The target is methylated-DNA--[protein]-cysteine S-methyltransferase from Bacteroidales.

Target sequence: MSNQERQSRYKIIPITVDDEKNLTIRYDSFDSIYGHIFVAATDKGICYLGIGDEPEMLEELKKRFLNAVLVKQKNQMIKDAVTQVSNPNATTEITFHLKGTEFQLNVWDELLNTKVGETCSYMHIAEKIGRPKAVRAVASAIGQNPVTFLIPCHRIIRSDGTLGGYYWGLDIKKKILKHESTI

Starting nanobody, numbered sequentially along the chain: EVQLQASGGGFVQPGGSLRLSCAASGSTGFLYAIGWFRQAPGKEREFVSAIRVGGSGSSYYADSVKGRFTISRDNSKNTVYLQMNSLRAEDTATYYCAPYYRGVPPDEFDYWGQGTQVTVSS

A model of the two together, with the target as the first chain:
């Protein structure tokens, strides 16, 4: 399957200022082999995914979307997202509806070209988006990924091949990479 | 983009105390945690302590400071504090605060600012 075919099953729609005025965000939570998953979607697509406790993730979602109406209710988009999390090699079509700068959106879009079981460096991502001098900004954008796992920030590692020192999400990142290496 | 400003350093005698502050401003929406690091002359920068900005406010400490340092947060001021008690000469360093984002080590970011100097000497 070519990179274009993998990219075509993912679609990113930016959240606009007008969108934010009238957002309804549906969310639900599920258990996975990686931990507890919190998933949220607008009417246009998945806007948030976190691996962690629902109250904490819901608090983060509220801070990002102060004027949104939040409803605990699963829908088909959320079910599709959970299916893809549960089976990383699935070919589920997923639309993302994301809040971010143009630079952040470009970085997140490039992450979607990475493959299950492979890793690449922060520098590689910077080069692929045509910004080889912006590696630290790329790392910041990767760390601000709104849809953990599905936008596969876990596949980006240091140039020396290590994950680096202590940080939040390191244990989850190790777990995901280990699982992807066996499937 | 988030900006962090460290302050509160100074001179103190061994056994004394200092309280450092790290004030956060700018785009804090995805800020996951704030951590303290320190660098003594001729040594590499090392982790000191970190605290989650959300949830229960869980915190972590390097073994060398456990029981002597306490990290805390004032959510109303977007500020993290490091209370340093029972200070020793080996705590002498420039102290930096840095943001944590999920899944990325903090040394991949360029936010190490000027820091604040702590000097423990008689």
């Amino acid at each position: 399957m070519s990179n274009q075919e993998r990219q075509s099953r993912y679609k990113i729609i930016p959240i606009t200022v007008d969108d934010e005025k009238n957002l309804t965000i549906r969310y639900d939570s599920f258990d996975s082999i990686y931990g507890h998953i919190f998933v949220a979607a607008t009417d246009k697509g998945i806007c948030y995914l976190g691996i962690g406790d629902e109250p904490e993730m819901l608090e983060e979602l509220k801070k990002r979307f102060l004027n949104a109406v939040l409803v605990k209710q699963k829908n088909q988009m959320i079910k599709d997202a959970v299916t893809q999390v549960s089976n990383p090699n699935a070919t589920t079509e997923i639309t993302f509806h994301l809040k971010g700068t143009e630079f952040q959106l470009n970085v997140w879009d490039e992450l979607l070209n990475t493959k299950v079981g492979e890793t690449c460096s922060y520098m590689h991502i910077a080069e692929k988006i045509g910004r080889p001098k912006a590696v630290r900004a790329v790392a910041s954008a990767i760390g601000q990924n709104p849809v953990t796992f599905l936008i596969p920030c876990h596949r980006i590692i240091r140039s020396d091949g290590t994950l680096g020192g202590y940080y939040w999400g390191l244990d989850i990142k190790k777990k995901i990479l280990k699982h992807e290496s066996t499937i | 983009e988030v900006q962090l400003q460290a302050s509160g350093g100074g001179f103190v005698q061994p056994g004394g105390s200092l309280r450092l502050s790290c004030a956060a401003s700018g785009s804090t929406g995805f800020l996951y945690a704030i951590g303290w690091f320190r660098q003594a002359p001729g040594k590499e920068r090392e982790f000191v302590s970190a605290i989650r900005v959300g949830g229960s406010g869980s915190s972590y400490y390097a073994d060398s400071v456990k029981g002597r340092f306490t990290i805390s947060r004032d959510n109303s001021k977007n500020t993290v504090y490091l209370q340093m008690n029972s200070l020793r000469a080996e705590d002498t360093a420039t102290y930096y605060c840095a943001p944590y984002y999920r899944g990325v080590p903090p040394d991949e970011f360029d936010y190490w600012g000027q820091g604040t100097q702590v000097t423990v000497s008689s």

All structures and binding effects described here are computed predictions, not laboratory measurements.

Candidate 1, Gly29Phe/Gly54Met, versus the starting design, our incumbent: predicted to be far weaker. The binder's Gly29 in CDR1 and Gly54 in CDR2 only graze target Arg64 and Glu56, respectively. With both enlarged, the nanobody cannot be placed reliably, and neither substitution can be singled out.

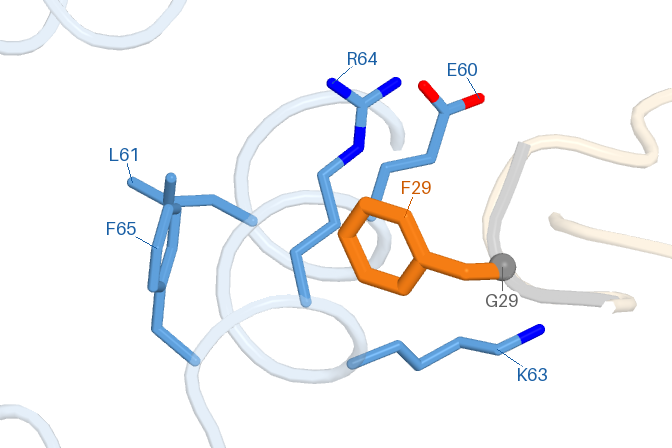
Gly29Phe overlaid on the incumbent's pose near target Glu60, Lys63 and Arg64, with the old residue gray, the new orange and the target's residues blue. Each close-up shows one of several predicted models, with close polar atoms joined by dashes; the text follows the consensus of the predictions, so the two can differ.

With Phe30Leu, candidate 2, predicted binding comes out weaker than for the incumbent. The CDR1 ring rests against target Arg64, Gln144 and Pro146. Leucine leaves the pose uncertain, suggesting that a smaller hydrophobic group cannot replace a flat aromatic surface here.

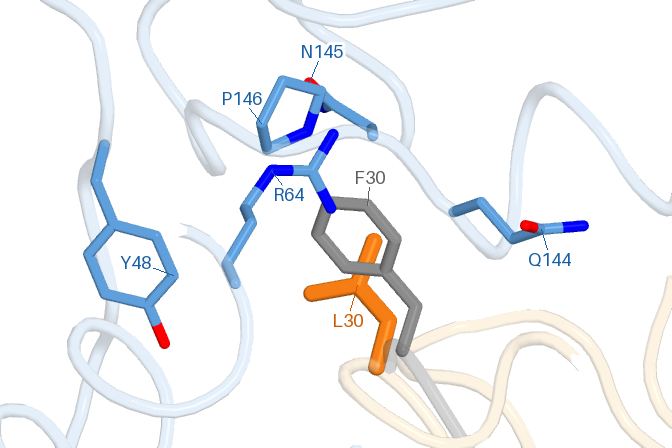
Phe30Leu beside target Arg64, Gln144 and Pro146.

With Tyr32Lys/Val104Ala in place in candidate 3, modelled binding falls sharply. The binder's Tyr32 in CDR1 lies against target Trp168, while Val104 in CDR3 fits among target Tyr122, Ala139, Ile142 and Gly143. Both substitutions remove packing surface, but no dependable structure shows which loss matters.

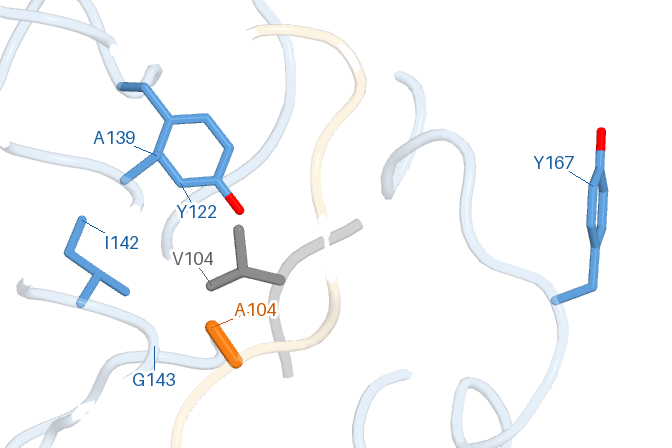
Val104Ala among target Tyr122, Ala139, Ile142 and Gly143.

Candidate 4 puts Gly29Phe/Gly103Phe on the binder: computed binding is far below the incumbent's. Gly103 in CDR3 uses its backbone to hydrogen-bond with target Trp168 and Lys173. Two added rings may be hard to accommodate in this sequence, though the complex is too uncertain to show why.

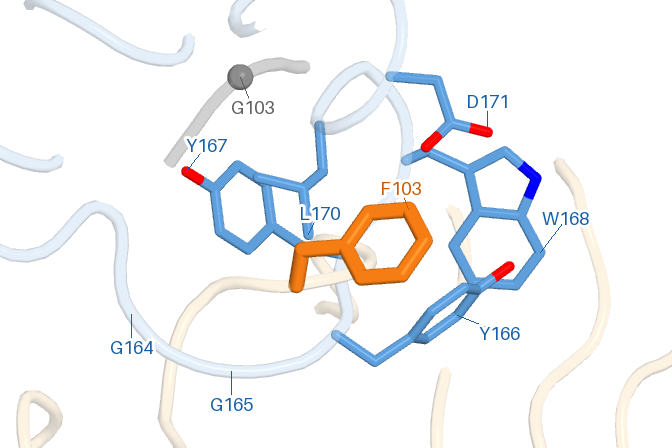
Gly103Phe overlaid on the incumbent's pose near target Tyr166, Tyr167 and Trp168.

Checked in silico, candidate 5, Arg52Leu/Gly103Val/Pro105Met/Glu108Asn, looks like a large downgrade. Arg52 in CDR2 forms a salt bridge with target Glu56, which leucine cannot do, and leans on target Trp168. In CDR3, the changes affect the hydrogen-bonded Gly103 along with Pro105 and Glu108, which touch target Tyr167 and Tyr122, respectively. No trustworthy pose emerges to help apportion the loss.

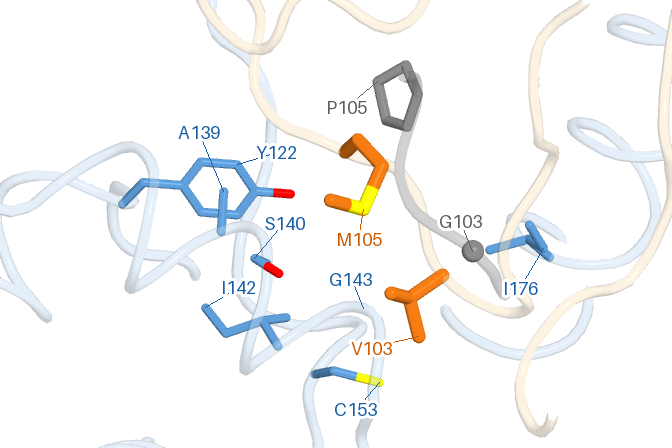
Gly103Val/Pro105Met with target Tyr122, Ala139, Ile142 and Cys153.

Candidate 6, Phe30Gly/Arg102Asn, versus the incumbent: much weaker in the prediction. The binder gives up its ring against target Arg64, Gln144 and Pro146, and shortens a CDR3 arginine that only brushes the target. The new placement is unresolved, but the missing ring plausibly contributes.

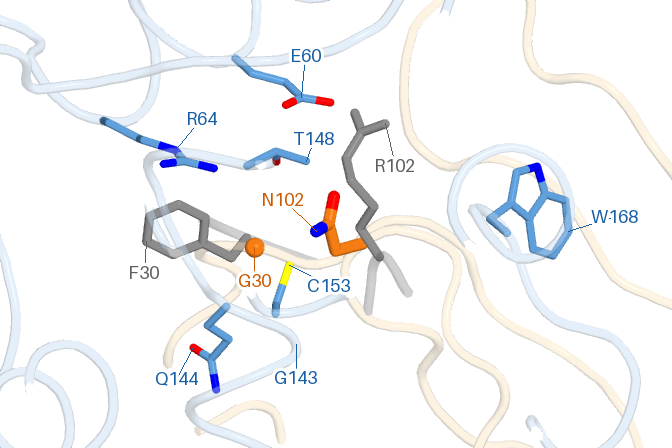
Phe30Gly/Arg102Asn overlaid on the incumbent's pose near target Arg64, Gln144, Thr148 and Trp168.

With Gly54Met alone, candidate 7, predicted binding comes out about equal to the incumbent's. Methionine reaches target Glu56 and Glu60, where glycine made hardly any contact, yet brings no clear benefit and is not kept. This points to Gly29Phe, alone or in combination, as the trouble in candidate 1.

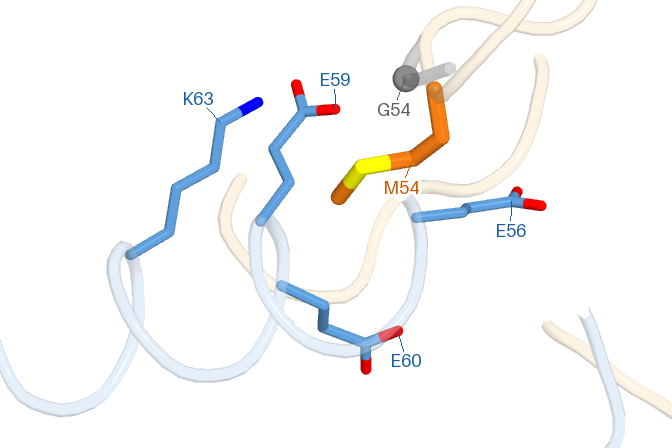
Gly54Met beside target Glu56, Glu59, Glu60 and Lys63.

With Gly29Phe/Arg102Asn in place in candidate 8, expected binding falls steeply. Both original binder residues touch the target only lightly, and the variant has no reliable placement, so the contacts do not explain the drop.

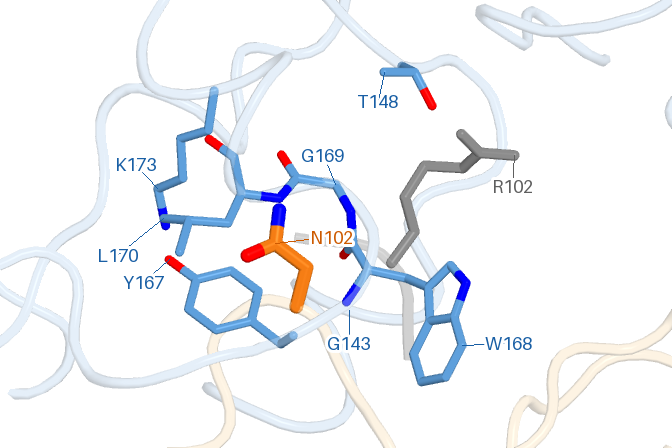
Arg102Asn overlaid on the incumbent's pose near target Gly143, Thr148 and Trp168.

Candidate 9 puts Arg102Asn/Gly103Phe/Val104Ala on the binder: modelled binding is down by a wide margin. Three consecutive CDR3 residues change, and their new contacts cannot be assigned. As in candidate 3, trimming the valine that sits against target Tyr122 and Ile142 may be costly.

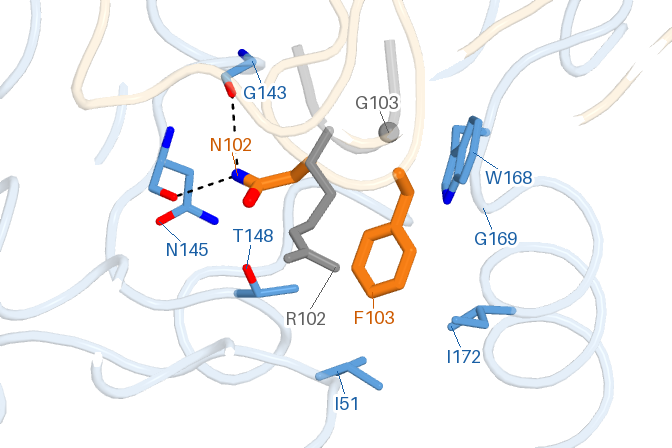
Arg102Asn/Gly103Phe with target Ile51, Thr148, Trp168 and Ile172.

Checked computationally, candidate 10, Phe30Gly, looks like a downgrade. Removing the side chain that covers target Arg64, Gln144 and Pro146 leaves no convincing pose. Together with the leucine result, this suggests that the patch favors an aromatic partner.

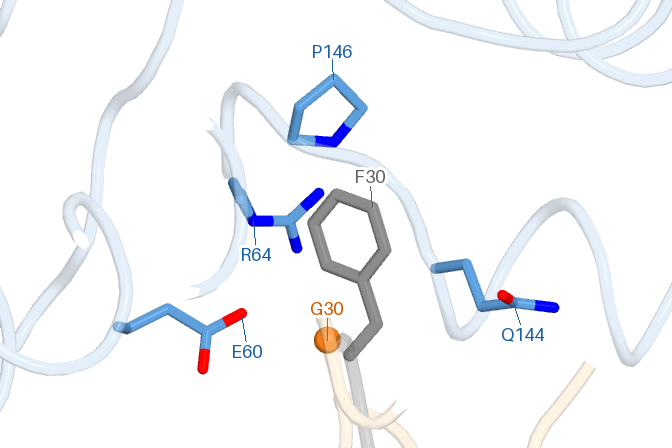
Phe30Gly beside target Glu60, Arg64, Gln144 and Pro146.

Candidate 11, Tyr32Lys/Gly54Met/Gly103Phe, versus the incumbent: predicted to be stronger, so all three substitutions carry forward. The binder's Phe103 keeps glycine's backbone hydrogen bonds and adds a ring among target Thr148, Cys153, His154, Gly169, Ile172, Lys173 and Ile176. Its Met54 meets target Lys63, while its Lys32 trades packing on target Trp168 for a place near the like-charged target Arg64. Elsewhere, binder Phe47 gains contact with target Tyr166, and binder Ala50 loses target Trp168.

Filling a partly hydrophobic pocket with Phe103 is an attractive explanation, but that substitution is not isolated. It also appears in the much weaker candidates 4 and 9, so the surrounding sequence seems to matter.

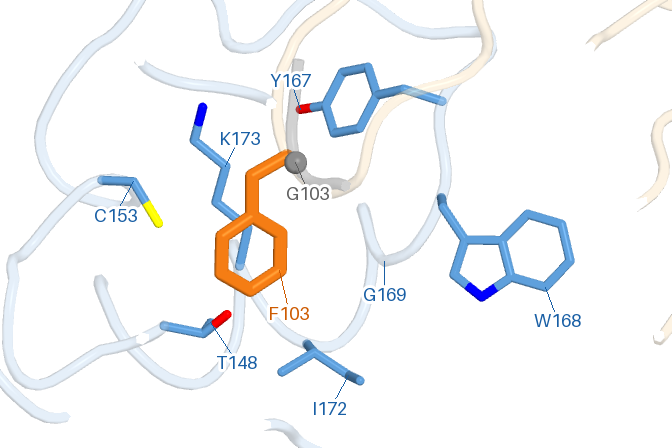
Gly103Phe among target Thr148, Cys153, Trp168, Ile172 and Lys173.

With Arg102Asn, candidate 12, computed binding comes out stronger, making this the new incumbent. The arginine's hydrogen bond to the backbone of target Ile51 and its packing on target Trp168 give way to glancing contacts, and binder Pro105 loses target Arg158. These losses do not explain a gain. Perhaps a small neutral residue fits better in the remodelled interface, a benefit not apparent in the combinations of candidates 6, 8 and 9.

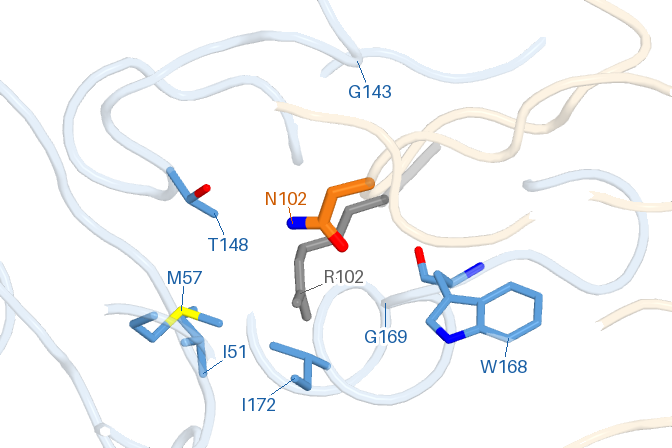
Arg102Asn near target Ile51, Gly143, Thr148 and Trp168.

With Tyr100Leu/Phe109Tyr in place in candidate 13, predicted binding rises greatly, and both CDR3 substitutions are kept. Binder Tyr100 lay against target Tyr167 and Trp168, whereas leucine only skims target Tyr166 and Trp168. Binder Tyr109 preserves the ring contact with target Ala139 and Ser140 and adds a hydroxyl, and the backbone of binder Gly55 gains a hydrogen bond to target Glu59. The loops may settle more comfortably, but these modest changes hardly account for so large an effect.

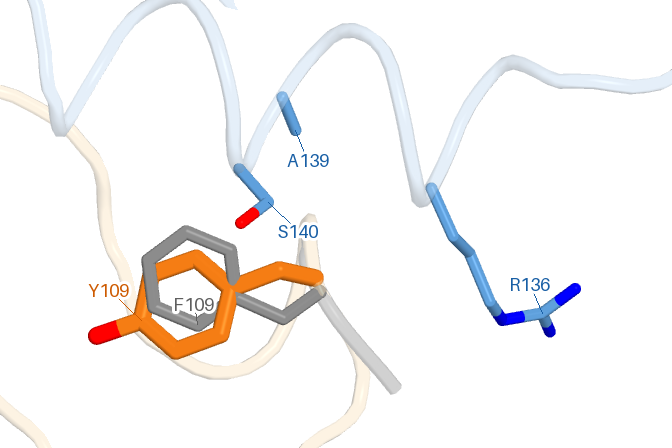
Phe109Tyr beside target Arg136, Ala139 and Ser140.

Candidate 14 puts Gly29Phe on the binder: modelled binding is flat, and the incumbent stays. Where glycine grazed target Gln144, the ring reaches target Lys63, Arg64 and Lys99. However, its neighbor Phe30 loses target Pro146, so gain and loss may cancel.

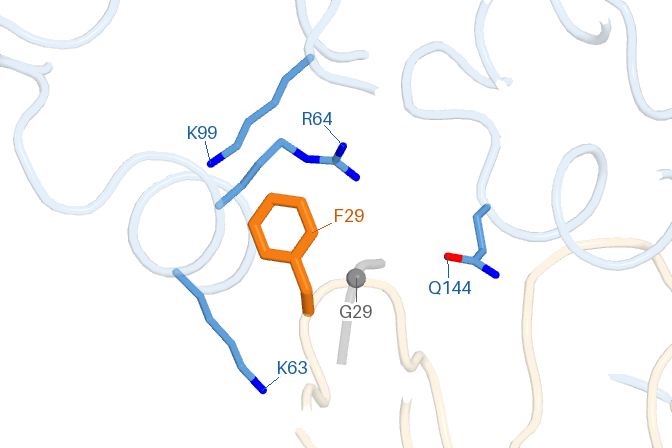
Gly29Phe near target Lys63, Arg64, Lys99 and Gln144.

Checked in silico, candidate 15, Phe30Met/Glu108Trp, looks like a severe downgrade. Binder Met30 retains target Tyr48 and Arg64 but exchanges Pro146 for Gln144. Binder Trp108 spreads over target Tyr122, Val135, Arg136 and Ala139, forfeiting glutamate's salt bridge to target Arg158. Binder Asp107 takes over that bridge, while binder Tyr109 loses target Ala139. The missing CDR1 ring, crowding in CDR3, or both could be responsible.

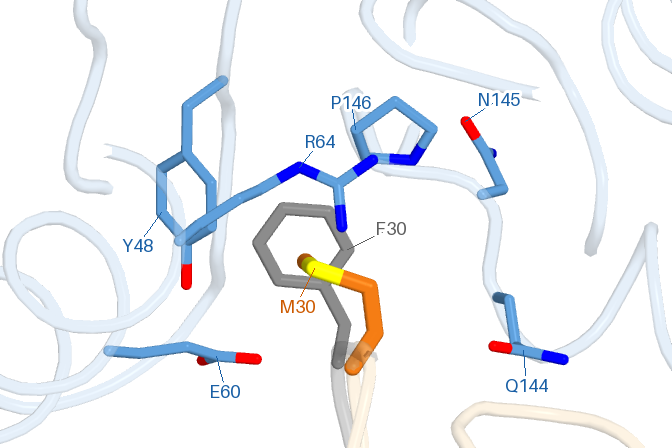
Phe30Met beside target Tyr48, Arg64, Gln144 and Pro146.

Candidate 16, Gly29Phe/Phe30Gly/Val53Thr/Asp110Glu, versus the incumbent: stronger by prediction, and all four carry forward. The CDR1 ring effectively moves by one position. Phe29 takes over target Tyr48, Arg64 and Pro146 and adds Glu60, to which the backbone of binder Gly30 now hydrogen-bonds. This replacement probably explains why losing Phe30 is tolerated here, unlike in candidate 10.

Binder position 53 has no stable target contact before or after, while Glu110 turns a faint contact with target Arg136 into a backbone hydrogen bond. Binder Pro106 gains target Tyr167, and binder Asn102 loses a hydrogen bond to target Thr148. No single substitution can claim the improvement.

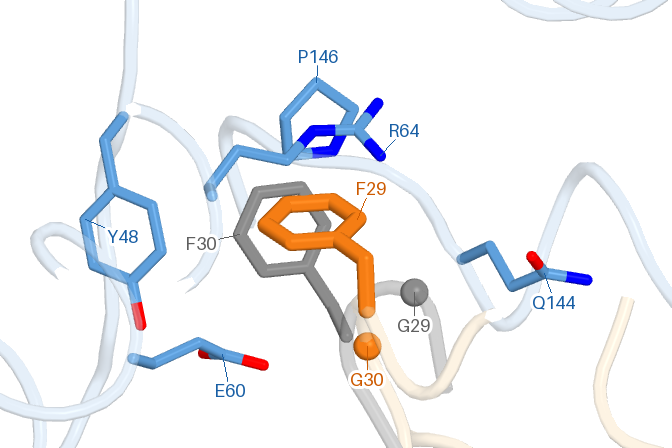
Gly29Phe/Phe30Gly beside target Tyr48, Glu60, Arg64 and Pro146.

With Phe29Ile/Gly55Ala, candidate 17, expected binding comes out about equal, and the incumbent is retained. Isoleucine touches target Lys63 and Arg64 but leaves Tyr48, Glu60 and Pro146, while alanine preserves the backbone bond to target Glu59. Binder Asn102 regains its bond to target Thr148, and binder Gly30, Met54 and Leu100 shed contacts. Evidently a CDR1 ring is not indispensable in this setting.

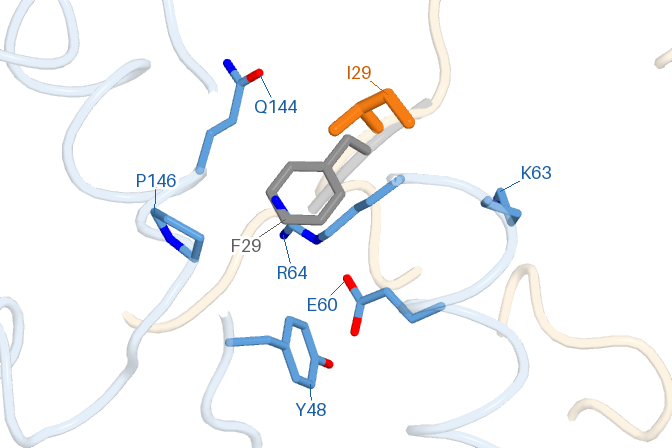
Phe29Ile near target Tyr48, Lys63, Arg64 and Pro146.

With Ser27Asn/Arg52Asn/Val104Asn/Glu110Asp in place in candidate 18, computed binding falls. Binder position 27 stays peripheral, but Asn52 loses the salt bridge to target Glu56 and most of its contact with target Trp168, from which binder Ala33, Tyr60 and Leu100 also withdraw. Binder Asn104 hydrogen-bonds to target Tyr122 and the Ala139 backbone but no longer packs against Ile142 and Gly143. The new interactions, including a salt bridge from binder Asp110 to target Arg136, apparently do not repay these losses.

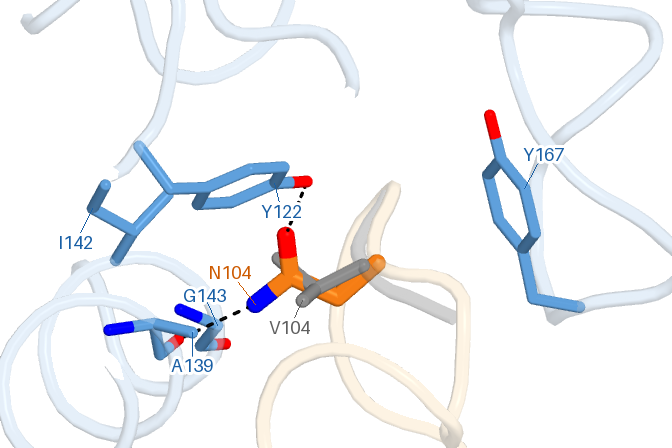
Val104Asn among target Tyr122, Ala139, Ile142 and Gly143.

The best design overall is candidate 16, predicted to bind far more strongly than the start, with a confidently modelled interface. It carries Gly29Phe/Phe30Gly/Tyr32Lys/Val53Thr/Gly54Met/Tyr100Leu/Arg102Asn/Gly103Phe/Phe109Tyr/Asp110Glu.

Final sequence: EVQLQASGGGFVQPGGSLRLSCAASGSTFGLKAIGWFRQAPGKEREFVSAIRTMGSGSSYYADSVKGRFTISRDNSKNTVYLQMNSLRAEDTATYYCAPLYNFVPPDEYEYWGQGTQVTVSS

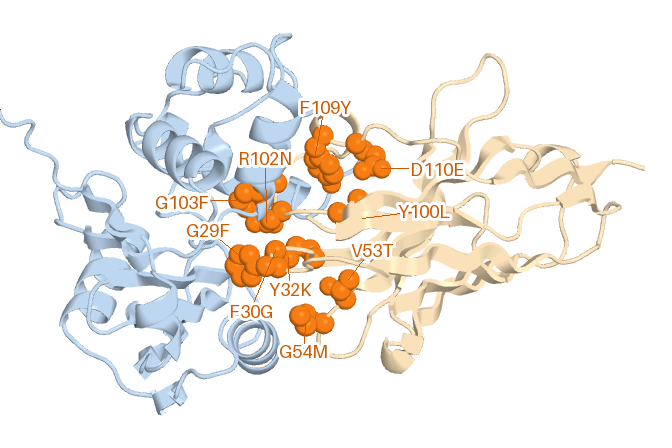
The final complex, with the target pale blue, the binder pale orange and side chains that differ from the start as orange spheres.

The predictions favor a CDR3 that combines backbone hydrogen bonds with hydrophobic packing: Phe103 in the pocket around target Cys153 and Ile172, Val104 against target Tyr122 and Ile142, and a small neutral Asn102 beside them. Binder Leu100 and Tyr109 are favored as a pair, and the acidic Glu108 complements target Arg158. CDR1 does best with one bulky hydrophobic residue near target Arg64, either phenylalanine or isoleucine at 29 next to Gly30. In the final model, the binder's basic Lys32 and Arg52 pair with target Glu60 and Glu56, respectively, and both rest on target Trp168.

The predictions disfavor removing the ring at binder position 30 without a replacement, and a second ring beside it offers no gain. They also disfavor combinations that replace Arg52, make position 104 smaller or polar, or put tryptophan at 108, although none of these changes is tested alone. Several retained substitutions first appear in much weaker candidates, so each preference is best read in the context of its neighbors.